# An antibody Fv against a DUF7674 domain protein

The target was a DUF7674 domain-containing protein from Candidatus Methanoperedens nitroreducens.

Target sequence: MIYCEIVNILLGRFPHYLASSEIEHCDFDLPHVVYANFGRYFNRIVSEANNPISNPEIVEICKFLDEMAVSEDKNVVDLLGAGFFEAVISDKKPTVEKSLKTLNALLHEDAKRVLKQVAE

Starting binder, numbered sequentially along VH and along VL: VH: DVKLVESGGGLVKPGGSLKLSCAASGFTFDYYAMSWVRQTPEKRLEWVAIIFGDGDTQYYSDSVKGRFTISRDNAKNTLYLQMSSLKSEDTAMYYCTRQNIGPKISKGMDYWGQGTSVTVSS VL: DIQMTQSPASLSASVGETVTITCRASGNIENFLAWYQQKQGKSPQLLVYNASKLADGVPSRFSGSGSGTQYSLKINSLQPEDFGSYYCQHQGKFFATFGGGTKLEIK

Co-folded model of the target and the binder:
Amino acid sequence: MIYCEIVNILLGRFPHYLASSEIEHCDFDLPHVVYANFGRYFNRIVSEANNPISNPEIVEICKFLDEMAVSEDKNVVDLLGAGFFEAVISDKKPTVEKSLKTLNALLHEDAKRVLKQVAE
Amino acid sequence: DVKLVESGGGLVKPGGSLKLSCAASGFTFDYYAMSWVRQTPEKRLEWVAIIFGDGDTQYYSDSVKGRFTISRDNAKNTLYLQMSSLKSEDTAMYYCTRQNIGPKISKGMDYWGQGTSVTVSS
Amino acid sequence: DIQMTQSPASLSASVGETVTITCRASGNIENFLAWYQQKQGKSPQLLVYNASKLADGVPSRFSGSGSGTQYSLKINSLQPEDFGSYYCQHQGKFFATFGGGTKLEIK
């Protein structure tokens, strides 16, 4: 997983994000902008789910975040924290609490470590 | 190196069925949306179908909707096109392509296979 | 639905000449346009993306331009290897539409 392909990989893997209203806020094909809006998309689908940890798309997103966390490309790991997780925690308290609970239940330790650094 | 290799083409009578395969190598297959594109005897290019990396999201051109099914096996790095109710206008060279997708900027179909020939004739 | 009109359908030119192929969209496609080259007996290859960006390994004598509904591919100083067919394509999120193609032949 490398930084210069990271936007294409995301949109090829998650077509429901590509079809979402959040994607319409991407002015440019900049990884930080695309992944910040992906964080907002994540928050919305978690808030709408009755049981997020059993939602197939949410589970697959978390698997993808775990792959980002173990990337040898430091820019991918930085994007996970400063792009995606920063956007997740920058929402209303009830939404953030539900999303953090979901992420803590589904993520492996490497991705949780990145999340913890951003939340502190 | 990225490589796409189509197979399964042949001669089929109208109303018949055929299943095409595309073997992919040189990239992480489930990260990419994949498409089928066909080239008619008149040399026109026609997009046929796309399937996303989730394996569950597909779109079809109106000309094949209801007759063709795109699918993929991400464990085998293989893309498929099941063709049914074939018509003479389905006669074409069928190409497997890799999609490059972005919200504002896209490279389109950055890699193409060599194609497999399908002829629908009485 | 976006329709692509490509012209001319065929073109004869000599080595060393400069040629231009045009593509018109039925609506604004915001530079989501690609050009493909197909040499005789080969599969298409990506030449230009995002209207004006050259794919890796494409010679600088190729250039794409345009915006909105009008796009062009220019080939400066034609080489023997440039003869073949050229296709424009609108690349949407989920759908793609090709132009009718331009066959470029040696005069």
């Amino acid at each position: 997983m490398i930084y210069c392909e990271i936007v294409n990989i995301l949109l090829g893997r998650f077509p429901h994000y590509l079809a979402s209203s959040e994607i319409e806020h991407c002015d440019f094909d900049l990884p930080h902008v695309v992944y910040a809006n992906f964080g907002r998309y994540f928050n919305r689908i978690v808030s709408e789910a009755n049981n997020p940890i059993s939602n197939p798309e949410i589970v697959e997103i978390c698997k993808f975040l775990d792959e980002m966390a173990v990337s040898e490309d430091k820019n991918v790991v930085d994007l996970l924290g400063a792009g995606f997780f920063e956007a997740v925690i920058s929402d209303k308290k009830p939404t953030v609490e539900k999303s953090l609970k979901t992420l803590n239940a589904l993520l492996h330790e490497d991705a949780k470590r990145v999340l913890k650094q951003v939340a502190e | 190196d990225v490589k796409l290799v189509e197979s399964g083409g042949g001669l089929v009578k109208p109303g018949g069925s055929l299943k095409l395969s595309c073997a992919a190598s040189g990239f992480t297959f489930d990260y990419y949306a994949m498409s089928w594109v066909r080239q008619t005897p008149e040399k026109r290019l026609e997009w046929v179908a796309i399937i996303f990396g989730d394996g569950d999201t597909q779109y079809y051109s109106d000309s094949v909707k209801g007759r063709f099914t795109i699918s993929r096996d991400n464990a085998k790095n293989t893309l498929y096109l099941q063709m049914s109710s074939l018509k003479s206008e389905d006669t074409a060279m069928y190409y497997c392509t890799r999609q490059n997708i972005g919200p504002k900027i896209s490279k389109g179909m950055d890699y193409w296979g060599q194609g497999t020939s399908v002829t629908v004739s009485s | 639905d976006i329709q692509m009109t490509q012209s001319p359908a065929s073109l004869s030119a000599s080595v060393g000449e400069t040629v231009t192929i045009t593509c018109r969209a039925s609506g604004n496609i915001e530079n989501f346009l690609a050009w493909y080259q197909q040499k005789q007996g080969k599969s298409p290859q990506l030449l230009v993306y995002n209207a004006s960006k050259l794919a890796d390994g494409v010679p600088s004598r190729f250039s794409g331009s345009g915006s909105g509904t009008q796009y062009s591919l220019k080939i400066n100083s034609l080489q023997p290897e440039d003869f073949g067919s050229y296709y424009c394509q609108h690349q949407g999120k989920f759908f793609a539409t090709f132009g009718g193609g331009t066959k470029l032949e040696i005069k």

Every structure and effect described here came from computer prediction, not from measurement.

## CDR-H1 and CDR-H2

The first mutant changed VH Tyr31 to Leu in CDR-H1, where the tyrosine had packed against target Ile9 and Glu67 and hydrogen-bonded to Glu67. This left a weaker predicted binder than the start. Leucine touched target Ile9 and Phe64 but lost Glu67, and a salt bridge between VL Lys93 and target Glu24 also disappeared. The site may prefer tyrosine's longer, polar-tipped side chain.

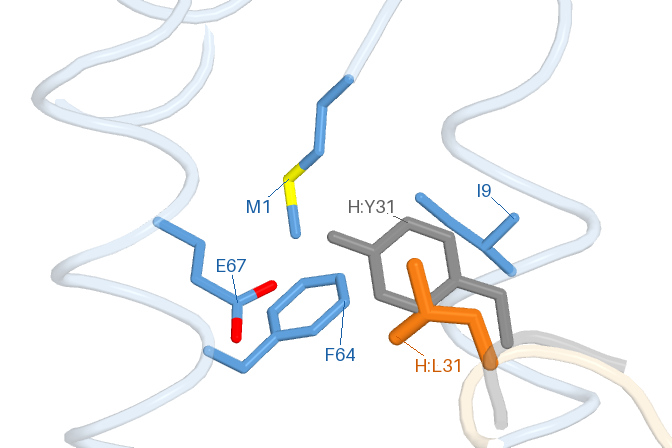
VH Tyr31 to Leu near target Ile9, Phe64 and Glu67, with the old side chain gray, the new one orange and target residues blue. In every panel, a dashed line is a polar contact in that particular model; only those that persist from model to model count as bonds in the text.

Next came VH Gly53 to Val in CDR-H2, at a residue whose backbone hydrogen-bonded to that of target Gly12. The variant was modelled as a better binder than the start and became the best design so far. Valine kept the bond and packed against target Gly12 and Arg13, probably covering surface that glycine had left bare. VH Tyr31 meanwhile traded its Glu67 hydrogen bond for bonds to target Met1 and Asn8.

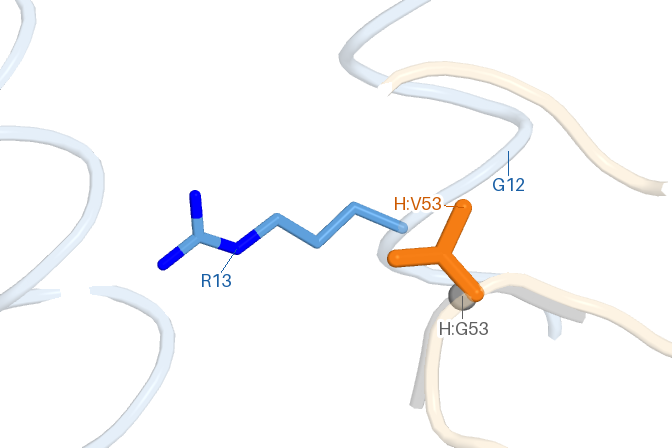
VH Gly53 to Val beside target Gly12 and Arg13.

VH Val53 to Thr was then paired with VH Lys104 to Trp in CDR-H3, where the lysine had rested on target Asp27. Predicted binding was weaker, and both mutations were dropped. Threonine replaced valine's packing with hydrogen bonds to the backbone of target Gly12 and Arg13. Tryptophan spread over target Asp27, Phe28 and Asp29, while VH Pro103 lost target Leu11 and Ile23. Either loss of nonpolar packing could have been responsible.

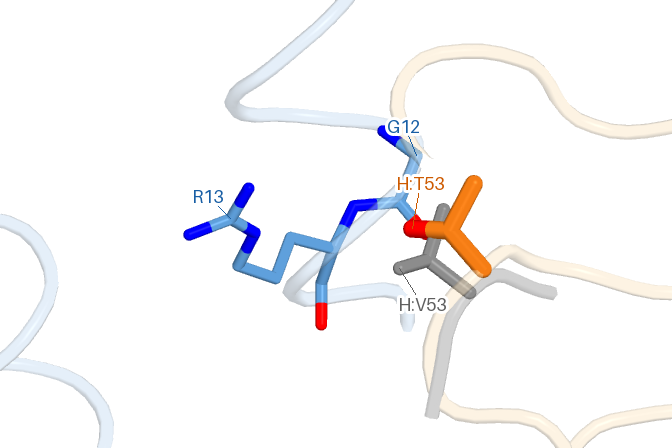
VH Val53 to Thr beside target Gly12 and Arg13.

## CDR-H3 and the loops around target Leu18

One mutant combined VH Ile101 to Tyr, Pro103 to Ser and Lys104 to Val. The isoleucine had contacted target Asn8, Leu11 and Leu18, the proline a patch including Leu11, Ile23 and Asp29, and the lysine Asp27. Against the best design so far, the trio was predicted to improve binding, and it was carried forward.

VH Tyr101 kept isoleucine's contacts, while VH Ser103 only grazed target Cys4 and VH Val104 packed against it. VH Gly102 gained a backbone hydrogen bond to target Asn8, and VL Lys53 formed a salt bridge with target Asp29. The loop seemed to have settled better along the target helix, though no single mutation could be credited.

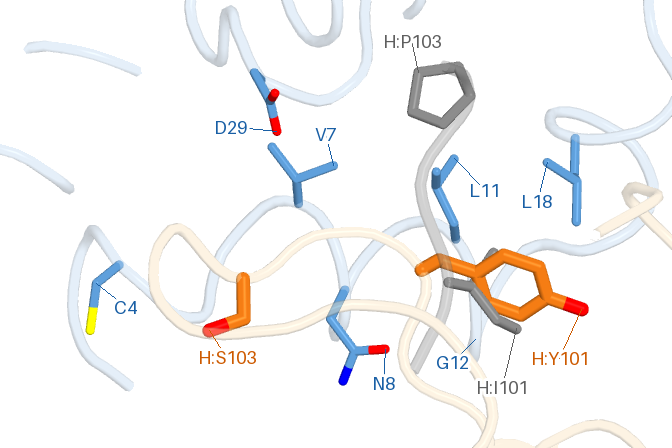
VH Ile101 to Tyr and Pro103 to Ser, with target Cys4, Asn8, Leu11, Leu18 and Asp29.

Another mutant combined VH Tyr31 to Ile, VH Tyr101 to Asp and VL Phe94 to Trp. Both tyrosines had hydrogen-bonded to target Asn8 through their backbones, with VH Tyr31 packing on target Ile9 and VH Tyr101 on target Leu11 and Leu18. The phenylalanine, in CDR-L3, had covered target Leu18 and Ala19. Following these mutations, predicted binding was greatly reduced, and they were discarded. The complex could not be modelled reliably. A charge placed against two leucines was a plausible cause, but was not tested alone.

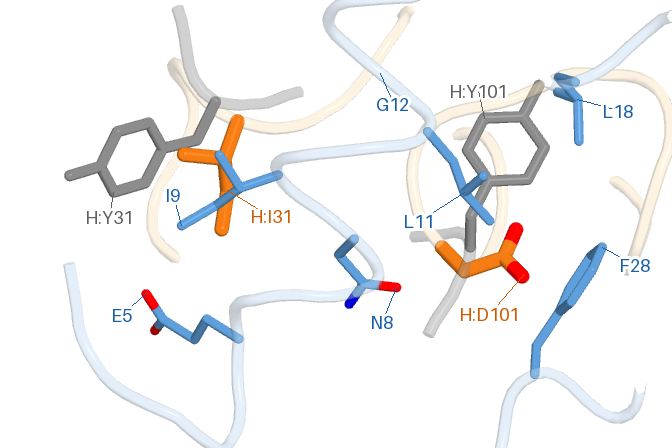
VH Tyr101 to Asp and Tyr31 to Ile, with target Asn8, Ile9, Leu11 and Leu18.

VH Phe52 to Met altered a CDR-H2 residue that lay against target Gly12, Pro15 and Leu18. It left a weaker predicted binder, so phenylalanine stayed. Methionine still reached Gly12 and Pro15 but missed Leu18. A broad, rigid ring probably spanned this nonpolar patch better than a flexible chain.

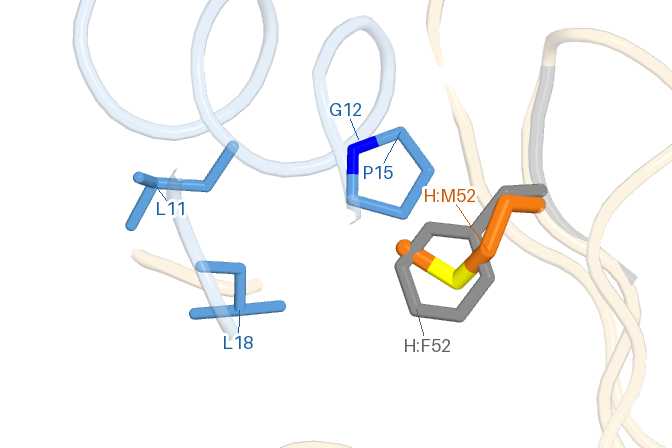
VH Phe52 to Met among target Leu11, Gly12, Pro15 and Leu18.

VL Lys93 to Ala changed a CDR-L3 residue that packed on target Leu18 and hydrogen-bonded to its backbone. The variant was computed to be a far worse binder than the best design so far and was set aside. Alanine kept the packing but lost the bond, suggesting that lysine's reach and amino group mattered. A new hydrogen bond between VL Glu30 and target His25 did not compensate.

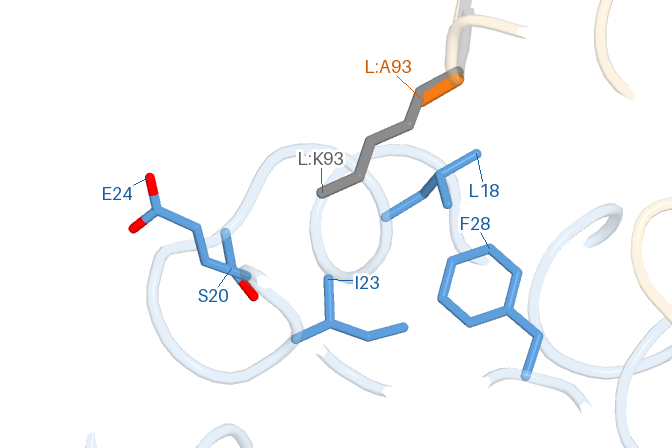
VL Lys93 to Ala near target Leu18, Ile23 and Glu24.

## CDR-H3 and the VL contacts

VH Ile105 to Gly came together with VH Lys107 to Phe. The isoleucine had no lasting contact with the target, whereas the lysine formed a salt bridge with target Asp29. Predicted binding was stronger, and this became the best design so far. Glycine also stayed out of contact, phenylalanine packed against target Phe28, and VL Glu30 bonded to target His25. Pairing two aromatic rings may have outweighed the salt bridge, although glycine could also have helped by letting the loop bend.

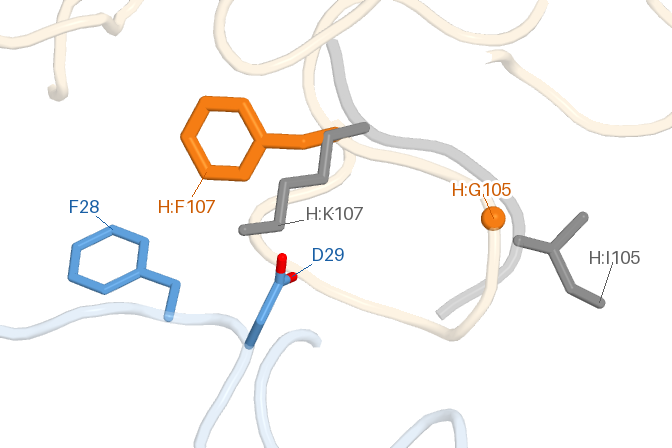
VH Lys107 to Phe and Ile105 to Gly, with target Phe28 and Asp29.

The next mutant joined VH Tyr101 to Asn with VL Phe94 to Leu. The tyrosine had packed on target Leu11 and Leu18, and the phenylalanine on target Leu18 and Ala19. The pair was predicted to make a much poorer binder and was not kept. Asparagine retained Leu11 and the backbone bond to target Asn8 but lost Leu18, while the new leucine hardly reached either of its partners. Uncovering target Leu18 from two sides was the likely cost.

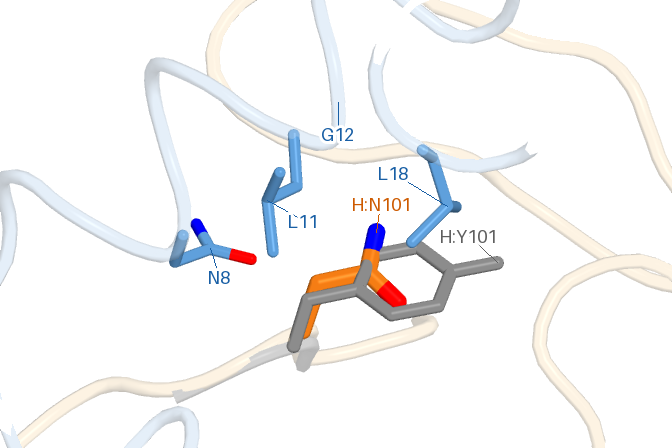
VH Tyr101 to Asn near target Asn8, Leu11 and Leu18.

VL Lys93 to Gly removed the side chain that packed on target Leu18 and bonded to its backbone. Following this mutation, modelled binding was reduced, and lysine remained. Glycine made no such bond and only brushed Leu18, again pointing to a need for reach. The contacts did not explain why alanine had cost more, though it was tested in an earlier design.

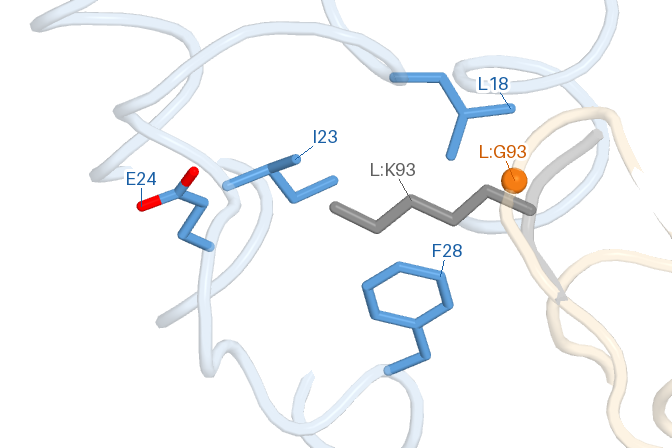
VL Lys93 to Gly near target Leu18, Ile23 and Glu24.

VH Tyr31 to Phe, VH Gly102 to Glu and VL Lys53 to Gly were made together. The tyrosine had contacted target Asn8 and Ile9, the glycine had bonded to the Asn8 backbone, and the lysine, in CDR-L2, had paired with target Asp29. The mutations left a far weaker predicted binder and were abandoned. No trustworthy arrangement of the complex emerged. Glutamate may have crowded a close backbone approach, but the lost salt bridge or tyrosine hydroxyl could also have contributed.

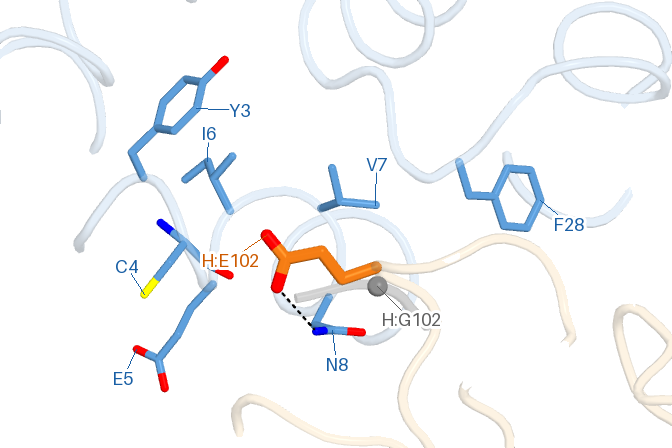
VH Gly102 to Glu near target Cys4, Glu5, Val7, Asn8 and Phe28.

## CDR-H3 near target Cys4 and Phe28

VH Val104 to Thr changed a residue that packed on target Cys4 and shared a backbone hydrogen bond with it. The variant was predicted to bind about as well as the best design so far, which kept its valine. The similarly shaped threonine only skimmed Cys4, so that contact probably contributed little.

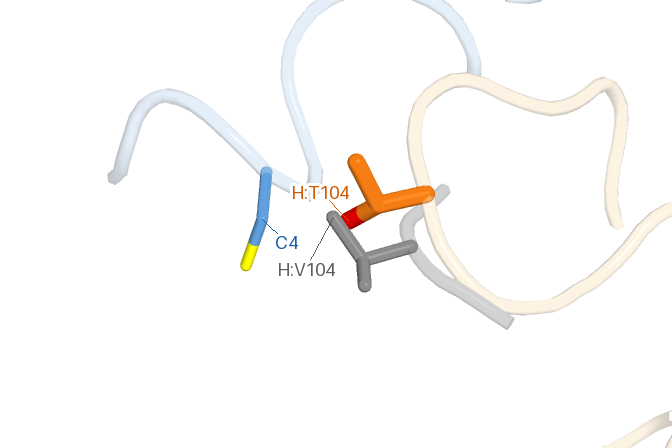
VH Val104 to Thr beside target Cys4.

VH Gln99 to Ser was combined with VH Phe107 to Val. The glutamine had scarcely touched target Asn8, while the phenylalanine lay against target Phe28. Computed binding was much weaker, and neither mutation was retained. Serine remained marginal, valine made no stable contact, and the links from VH Val104 to target Cys4 and VL Glu30 to target His25 vanished. Losing the ring was the more obvious explanation, although glutamine might have supported the loop's shape.

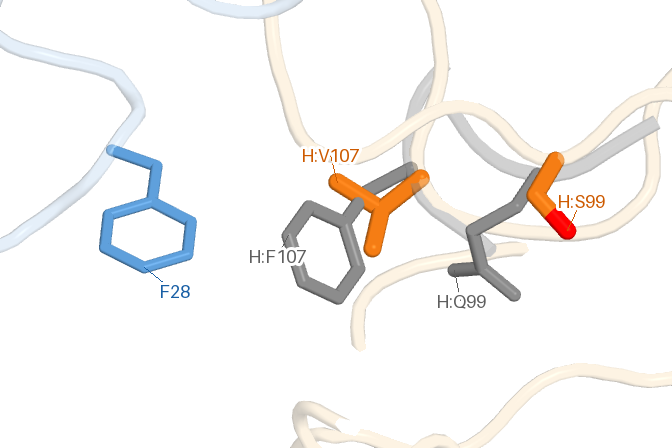
VH Gln99 to Ser and Phe107 to Val, with target Phe28.

VH Gly102 to Pro altered the residue whose backbone bonded to that of target Asn8. Against the best design so far, it was predicted to give a far poorer binder, and glycine stayed. Proline packed on target Phe28, but the Asn8 bond was gone, as were backbone bonds from VH Tyr31 to target Asn8 and VH Val104 to target Cys4. Proline is rigid and lacks a backbone NH, so it probably disrupted the loop's close fit.

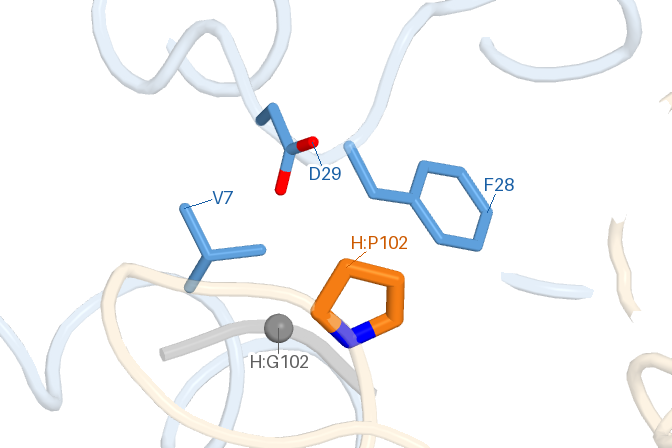
VH Gly102 to Pro near target Val7, Phe28 and Asp29.

## The whole interface

The best design overall carried VH Gly53 to Val, Ile101 to Tyr, Pro103 to Ser, Lys104 to Val, Ile105 to Gly and Lys107 to Phe. It was predicted to bind far better than the start, with a confidently modelled interface.

Final sequence: VH: DVKLVESGGGLVKPGGSLKLSCAASGFTFDYYAMSWVRQTPEKRLEWVAIIFVDGDTQYYSDSVKGRFTISRDNAKNTLYLQMSSLKSEDTAMYYCTRQNYGSVGSFGMDYWGQGTSVTVSS VL: DIQMTQSPASLSASVGETVTITCRASGNIENFLAWYQQKQGKSPQLLVYNASKLADGVPSRFSGSGSGTQYSLKINSLQPEDFGSYYCQHQGKFFATFGGGTKLEIK

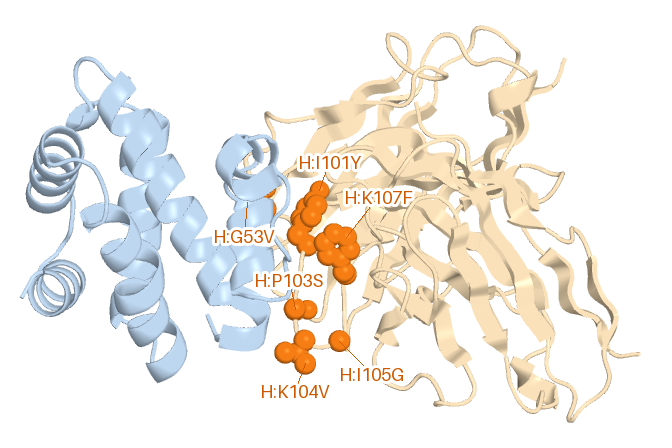
The final complex, with the target pale blue, the binder pale orange and side chains that differ from the start as orange spheres.

The predictions favored large nonpolar surfaces around target Leu11, Pro15 and Leu18, supplied by VH Phe52, VH Tyr101 and VL Phe94. They also favored valine at VH 53 against target Gly12 and Arg13, and an aromatic ring at VH 107 against target Phe28. Of these five positions, only VH 52 and 53 were tested singly.

The favored polar contacts were backbone hydrogen bonds to target Asn8 from VH Tyr31, Tyr101 and Gly102, and the bond from VL Lys93 to the target Leu18 backbone. VL Lys53 paired with target Asp29, though its value was never isolated, and VH 104 accepted valine or threonine.

The predictions argued against shortening VL Lys93, replacing VH Tyr31 with leucine or VH Phe52 with methionine, and putting proline at VH 102. On evidence from combined mutants only, they also disfavored glutamate at VH 102 and small polar or charged side chains at VH 101.